# A nanobody against cytochrome b-c1 complex subunit 7

The target is cytochrome b-c1 complex subunit 7 from *Kluyveromyces lactis*.

Target sequence: MPQTFTSIAKIGDYILRTPALAKVVVPIAHQFINLSGYRKMGLRFDDLIEEENELAQTALRRLPADESYARIYRIINAHQLSLSHHLLPKDKWTKPEDDIPYLTPYLLEAEAFVKEKEELDNLEVAK

Starting nanobody: EVQLVESGGGLVQPGRSLTLSCAASGFTSSLGAMGWYRQAPGKQRELVAAIEVDVTIYADSVKGRFTISRDNAKNSIYLQMNSLRPEDTALYYCAAHRIRRGRPLQYWGQGTQVTVSS

Computed backbone of the complex, before any changes:
């Protein structure tokens, strides 16, 4: 429990210092306290990142194919469980060590690229 | 809100082909995973195929016969169904899968009937 709160606080601090990433991840943070159940559906935290925005779409395009397959499979299985009002057996819940922030690095890279492009565009306009 | 409209269903003979289309509207950017599900009478709705960006997955029962594709310019997905069998007879639904506020959400179309019969 203390490590979980510490990890959330570190992620929260980082997100707040990264405005574009905050737009993607802050809605997830509002649900995080109530989302201890996402692991019971076989999901990872990064599976909960909302995909309908430019940063997320850029990150998803750069995600390696094997991780993309695994992500889609996890999300589809979670929806099937939700349709049937079931959870996975406890031995199949996402373990803390398997809850890897696999998409976060690509989000950070995408955000860095957007900032670099904005700086270049502003230099061209300002002259 | 996201709206999905399927088309292309119909009555076909076994061994023939059919293409389903699903047009999506009511969104401001690219949707995440989209897919096709089917439900035969008396059976549960089951996944047929899904696509996210350029990654595709298929149910084992249709692998090699069905192909899902996406046209981002038209905000549409398609299901090319080849070598149709009577067992493929079902109501086919288009679905969009989203994550909102940490919750998995699904949006469904009305369904289009595919009947494979002599």
């Amino acid at each position: 429990m203390p490590q979980t709160f510490t990890s959330i606080a570190k992620i929260g601090d980082y997100i707040l210092r990264t405005p574009a990433l905050a737009k993607v991840v802050v809605p997830i943070a509002h649900q995080f306290i109530n989302l201890s159940g996402y692991r019971k559906m076989g999901l990872r935290f990064d599976d909960l990142i909302e995909e309908e925005n430019e940063l997320a779409q850029t990150a998803l395009r750069r995600l390696p194919a094997d991780e993309s397959y695994a992500r889609i499979y996890r999300i589809i299985n979670a929806h099937q469980l939700s349709l049937s009002h079931h959870l996975l057996p406890k031995d199949k819940w996402t373990k803390p060590e398997d809850d890897i922030p696999y998409l976060t690095p690509y989000l950070l890279e995408a955000e860095a690229f957007v900032k670099e492009k904005e700086e270049l565009d502003n230099l061209e306009v300002a002259k | 809100e996201v709206q999905l409209v399927e088309s292309g269903g119909g009555l076909v003979q076994p061994g023939r082909s059919l293409t389903l289309s699903c047009a999506a509207s009511g969104f401001t950017s690219s949707l995440g995973a989209m897919g096709w599900y089917r439900q035969a009478p008396g059976k549960q709705r089951e996944l047929v195929a899904a696509i996210e960006v350029d990654v595709t997955i298929y149910a084992d029962s249709v692998k090699g016969r069905f192909t899902i594709s996406r046209d981002n310019a038209k905000n549409s997905i398609y299901l090319q169904m080849n070598s149709l069998r009577p067992e493929d007879t079902a109501l086919y639904y288009c679905a969009a899968h989203r994550i909102r506020r940490g919750r998995p959400l699904q949006y469904w179309g009305q369904g289009t009937q595919v009947t494979v019969s002599s």

Every structure and every verdict on binding here comes from computation, and none from experiment.

## CDR3 and CDR1

What does Arg101Lys in CDR3 do to the starting design, our first reference (with each chain numbered sequentially)?

The predicted effect is neutral, so the reference stays. Arginine rests against target Gln31 and makes a backbone hydrogen bond with target Glu50. Lysine gives up the first contact but keeps the bond and the positive charge, which may be why so little changes.

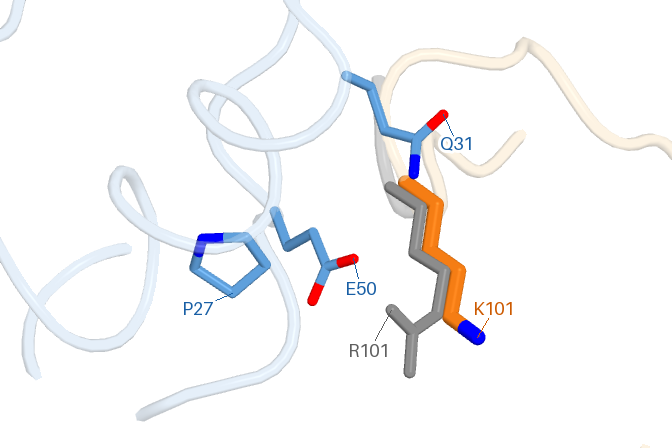
Arg101Lys near target Pro27, Gln31 and Glu50, with the old side chain gray, the new one orange and target residues blue. These views use one predicted model apiece and draw its polar contacts as dashes; only those that persist from model to model count as bonds in the text.

How does Arg101Pro fare at the same position?

The calculation favors it, and it becomes the reference. Proline only grazes target Gln31 and loses the bond to Glu50, so its own contacts do not explain the gain. Elsewhere, binder Ser30, Val53 and Arg70 all engage target Glu51, the last through a salt bridge. Proline restricts the backbone and may act indirectly, by altering how the binder sits.

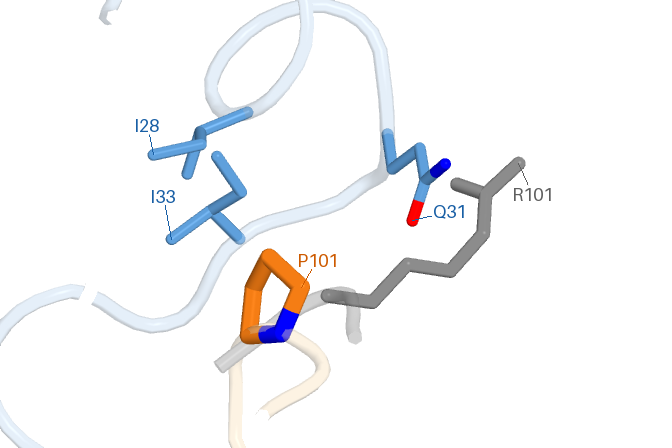
Arg101Pro, with the old binder laid onto the new pose, near target Ile28, Gln31 and Ile33.

What follows when Ala33Ile in CDR1 is combined with His97Val and the reversion Pro101Arg in CDR3?

This variant is predicted to bind more tightly, and all three mutations carry forward. Ala33 has no consistent partner, whereas isoleucine reaches a hydrophobic helical patch of target Ile72, Ile75 and Ile76. Val97 gives up histidine's packing against target Ile76 and His79, and Arg101 regains its backbone bond to target Glu50. Covering the patch is a plausible source of the gain, but the pose also shifts, and no single mutation can take the credit.

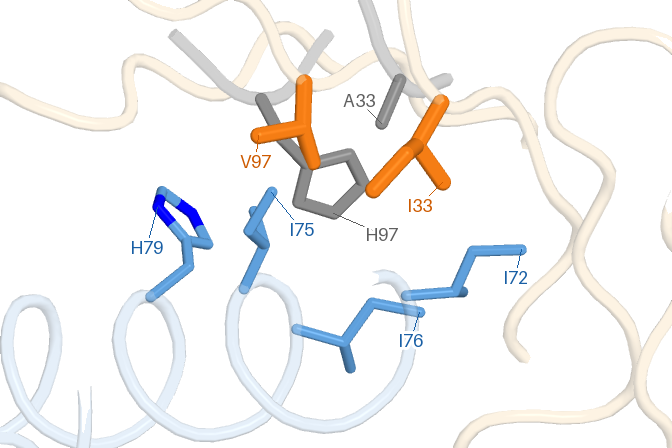
His97Val and Ala33Ile beside target Ile72, Ile75, Ile76 and His79.

How do Gly32Phe and Ile33Leu in CDR1, with Arg100Phe in CDR3, compare with this reference?

Together they are disfavored, and none is kept. The binder's new Phe32 lies against target Glu51 and Glu52, while Leu33 holds target Ile72 and Ile75 but misses Ile76. Phe100 forfeits arginine's salt bridge to target Glu52. Aromatic rings are probably poor partners for this acidic loop, though the three effects cannot be separated.

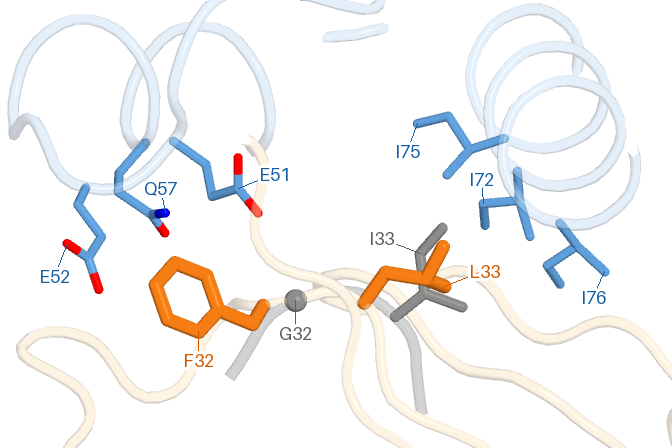
Ile33Leu and Gly32Phe with target Glu51, Glu52, Gln57, Ile72, Ile75 and Ile76.

## CDR2 and the target's helices

What happens with Glu52Leu alone, in the binder's CDR2?

The variant is expected to be a far weaker binder and is dropped. The binder's Glu52 forms a salt bridge with target Arg71 and packs against Leu60, Arg71 and Ile72. Leucine retains only the Ile72 contact. The likely cost is that target Arg71 loses its countercharge, which a hydrocarbon side chain cannot replace even among hydrophobic neighbors.

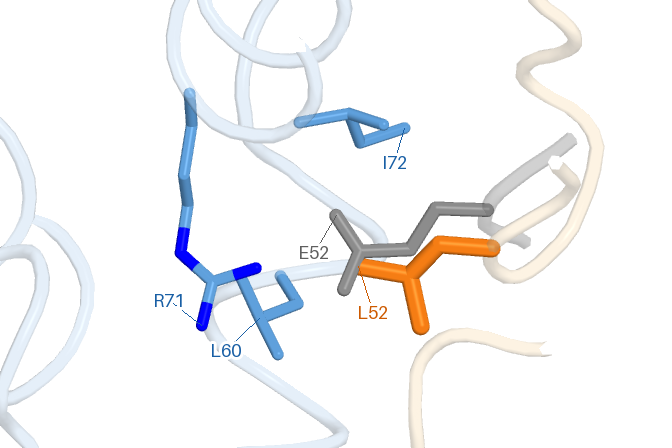
The binder's Glu52Leu beside target Leu60, Arg71 and Ile72.

What if CDR2 takes Glu52Gln, Val53Asp and Ile57Met together?

The model finds this variant less likely to bind, so the reference stands. Gln52 reduces the salt bridge with target Arg71 to a hydrogen bond. Asp53 scarcely reaches target Arg61, where valine packs, despite their opposite charges. Met57 keeps isoleucine's contacts with target Tyr69, Ile72 and Tyr73 and adds Ile76. The losses at 52 and 53 may outweigh anything methionine offers.

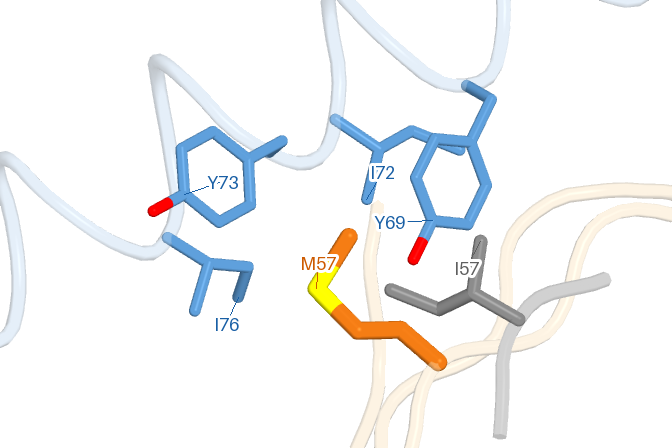
Ile57Met against target Tyr69, Ile72, Tyr73 and Ile76.

And if Glu52Gln and Ile57Met come with Arg100Phe instead?

The predicted effect is again negative, and the variant is set aside. Gln52 hydrogen-bonds to target Glu51 and Arg71, and Met57 has the same partners as isoleucine. Phe100 only brushes target Glu50 and cannot bridge to target Glu52. Salt bridges thus disappear at both binder positions 52 and 100, suggesting that neutral replacements serve these charged sites poorly.

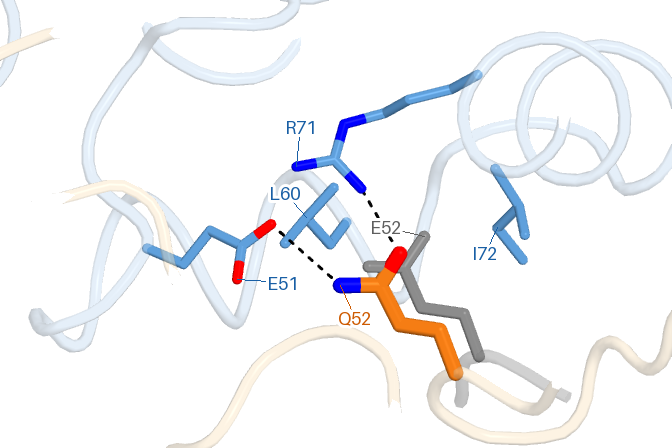
The binder's Glu52Gln among target Glu51, Leu60, Arg71 and Ile72.

What comes of one mutation in each CDR: Thr28His, Val53Leu and Gln106His?

The result is expected to be a stronger binder and becomes the reference. Leu53 keeps valine's contact with target Arg61 and extends to Leu60. His28, like threonine, hardly meets target Glu52, and His106 preserves glutamine's hydrogen bond and packing with target His79. The longer hydrophobic reach at 53 is the clearest local change, although it is not tested alone.

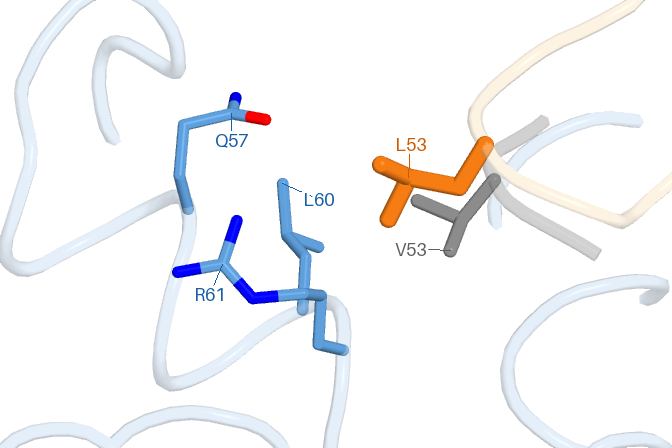
Val53Leu near target Gln57, Leu60 and Arg61.

Where do Glu52Gln, Leu53Asp and the reversion His106Gln leave the design?

It is predicted to bind far more weakly, and the reference is retained. Gln52 offers target Arg71 a hydrogen bond in place of a salt bridge and loses Ile72. Asp53 abandons leucine's packing against target Leu60 and Arg61. Because Gln106 still engages target His79, the two CDR2 mutations are the likelier causes.

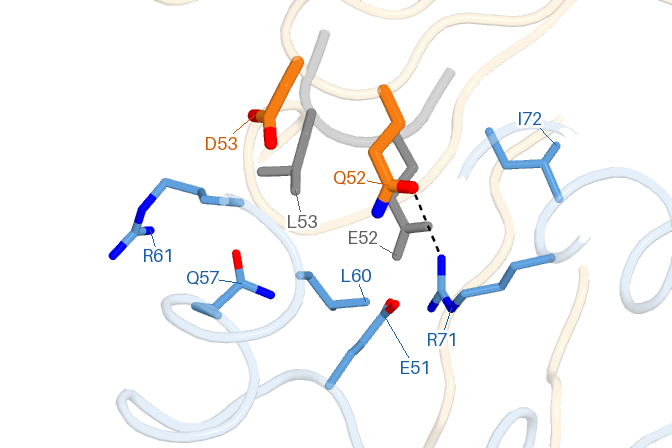
The binder's Glu52Gln and Leu53Asp with target Glu51, Gln57, Leu60, Arg61, Arg71 and Ile72.

## The acidic loop and the neighboring helices

What is the effect of Gly32Ser in CDR1 with Arg98His and Gly102Asp in CDR3?

The calculation disfavors the set, so it is discarded. Arg98 forms salt bridges with target Glu51 and Glu52, and histidine replaces these with hydrogen bonds. Where the glycines make little contact, Ser32 bonds to target Glu52 and Asp102 meets target Phe32. Removing a positive charge and adding a negative one near an acidic loop probably costs more than these contacts return.

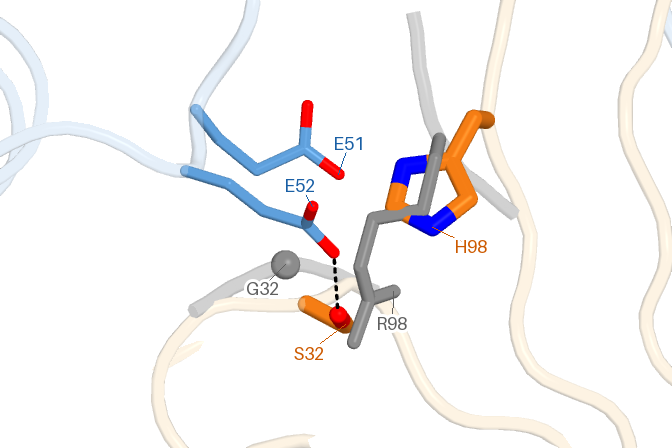
Arg98His and Gly32Ser facing target Glu51 and Glu52.

How does Ile57Met in CDR2 behave by itself?

Its predicted effect is positive, and it joins the reference. Both side chains contact target Tyr69, Ile72 and Tyr73, so the partners alone do not explain the gain. Flexible, sulfur-containing methionine may fit the aromatic rings more closely. Its earlier appearances in disfavored variants suggest that companion mutations can hide a useful one.

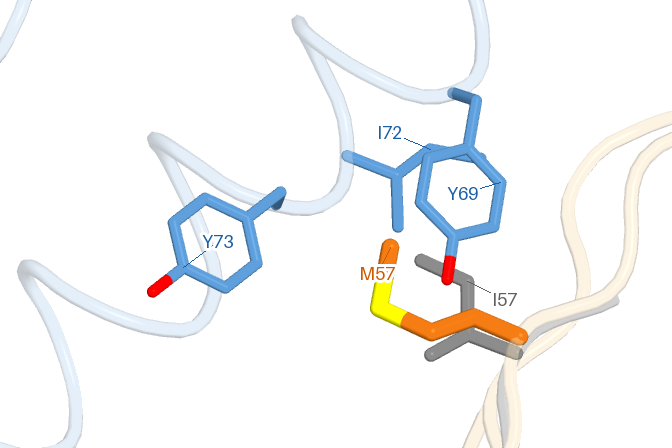
Ile57Met against target Tyr69, Ile72 and Tyr73.

What does Ile99Asn do in CDR3?

It makes binding less likely, by the model, so isoleucine stays. Ile99 lies against target Leu48, Ile49 and Glu50. Asparagine keeps the Leu48 contact and a backbone bond to target Glu51, but trades the other packing for hydrogen bonds to the backbone of target Asp47 and Ile49. Binder Arg98 and Arg100 also lose their salt bridges to Glu51. The new bonds may not repay these losses and the cost of stripping water from an amide.

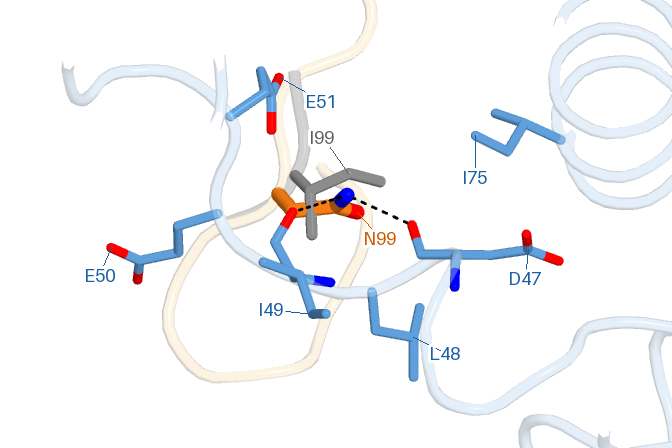
Ile99Asn beside target Asp47 through Glu51 and Ile75.

How does the design respond to Met57Trp in CDR2 with Ile99Gly and Pro104Val in CDR3?

This variant is strongly disfavored and is not adopted. The model cannot place it reliably on the target, so there are no new contacts to interpret. In the reference, Met57 meets the target's Tyr69 and Tyr73, Ile99 its Leu48 region and Pro104 its Leu43. Tryptophan might crowd its site, while adding glycine and removing proline might loosen CDR3, but both ideas are conjecture.

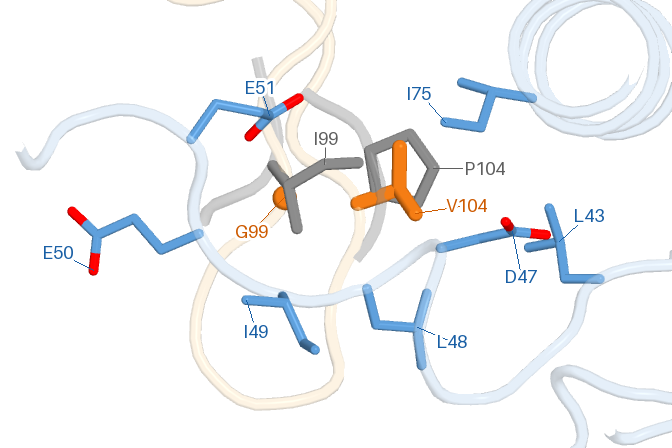
Ile99Gly and Pro104Val with target Leu43, Asp47 through Glu51 and Ile75.

What about Leu53Asn in CDR2 together with Arg100Ser and His106Gln in CDR3?

Much weaker binding is predicted, and the reference holds. Asn53 loses leucine's packing against target Leu60 and Arg61, and Ser100 loses arginine's salt bridges to target Glu51 and Glu52. Gln106 contacts target His79 much as histidine does. The large drop probably reflects giving up a hydrophobic contact and charge pairing at once.

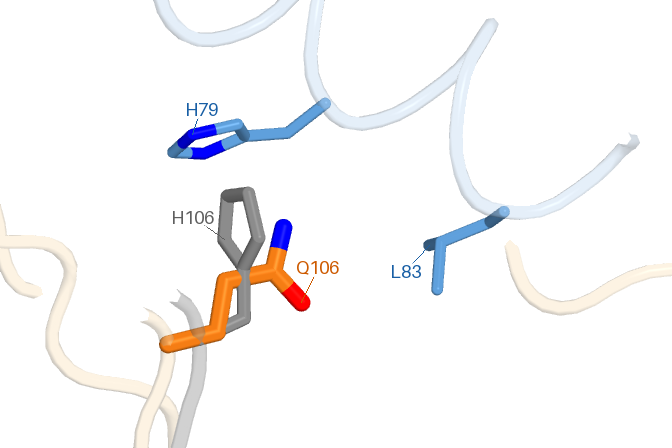
His106Gln beside target His79 and Leu83.

What happens when Ile99Leu exchanges one isomer for another in CDR3?

The variant is more likely to bind, by the model, and becomes the reference. Leucine leaves isoleucine's partners, target Leu48 through Glu51, and settles against target Leu43, Asp47 and Ile75. Binder Val97 also gains packing with target Ile76 and His79. Branching one carbon farther from the backbone seems to let the side chain reach a better hydrophobic niche.

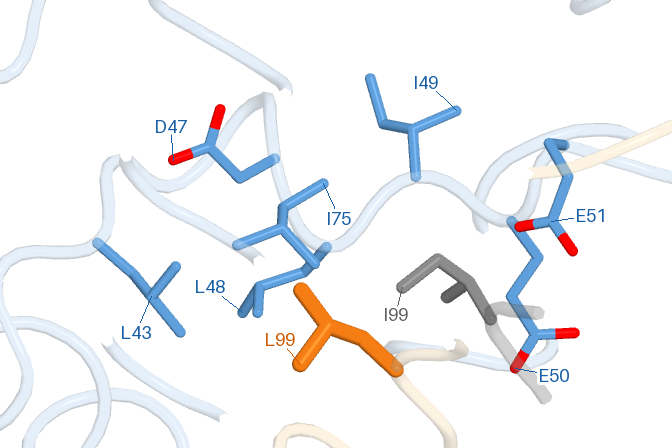
Ile99Leu among target Leu43, Asp47 through Glu51 and Ile75.

How does Leu31Asn in CDR1 compare?

The prediction is essentially unchanged, and leucine remains. Asparagine still lies against target Gln57 but lacks leucine's backbone hydrogen bond to it, and binder Arg98 loses its salt bridge to target Glu52. The contacts do not show why these losses cost so little, though position 31 apparently tolerates a polar side chain.

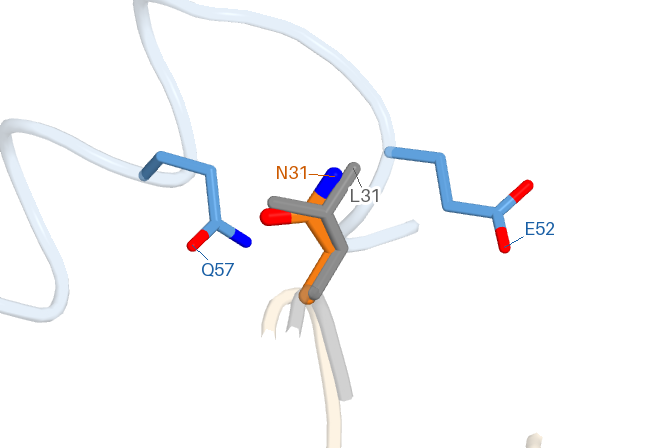
Leu31Asn near target Glu52 and Gln57.

## The interface as a whole

The best design carries Thr28His, Ala33Ile, Val53Leu, Ile57Met, His97Val, Ile99Leu and Gln106His. Its interface is modelled with confidence, and it is predicted to bind far more tightly than the starting nanobody.

Final sequence: EVQLVESGGGLVQPGRSLTLSCAASGFHSSLGIMGWYRQAPGKQRELVAAIELDVTMYADSVKGRFTISRDNAKNSIYLQMNSLRPEDTALYYCAAVRLRRGRPLHYWGQGTQVTVSS

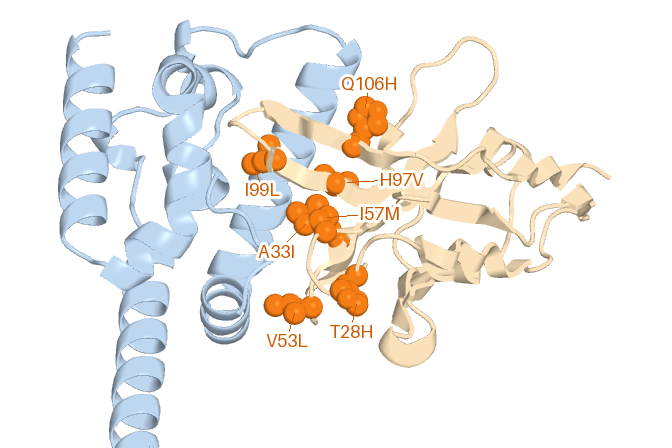
The final complex, with the target pale blue, the binder pale orange and side chains that differ from the start as orange spheres.

Against this target, the predictions favor well-fitted hydrophobic side chains on the helices. Binder Met57 against target Tyr69, Ile72 and Tyr73, and binder Leu99 against target Leu43 and Ile75, are each supported by a single mutation. Binder Ile33 on target Ile72 and Ile75, and binder Leu53 on target Leu60 and Arg61, are favored within combinations, as are Val97 and His106 around target His79.

The predictions also favor complementary charges: a glutamate at binder position 52 for target Arg71, and arginines at 98 and 100 for the target's Glu50 to Glu52 loop. Of these, only the glutamate is tested alone.

They disfavor leucine at binder position 52 and asparagine at 99. They also disfavor combinations that neutralize position 52, make 53 polar or remove Arg98 or Arg100, as well as Trp57, Gly99 and Val104 together. In these calculations, new hydrogen bonds repeatedly fail to make up for lost salt bridges or hydrophobic packing.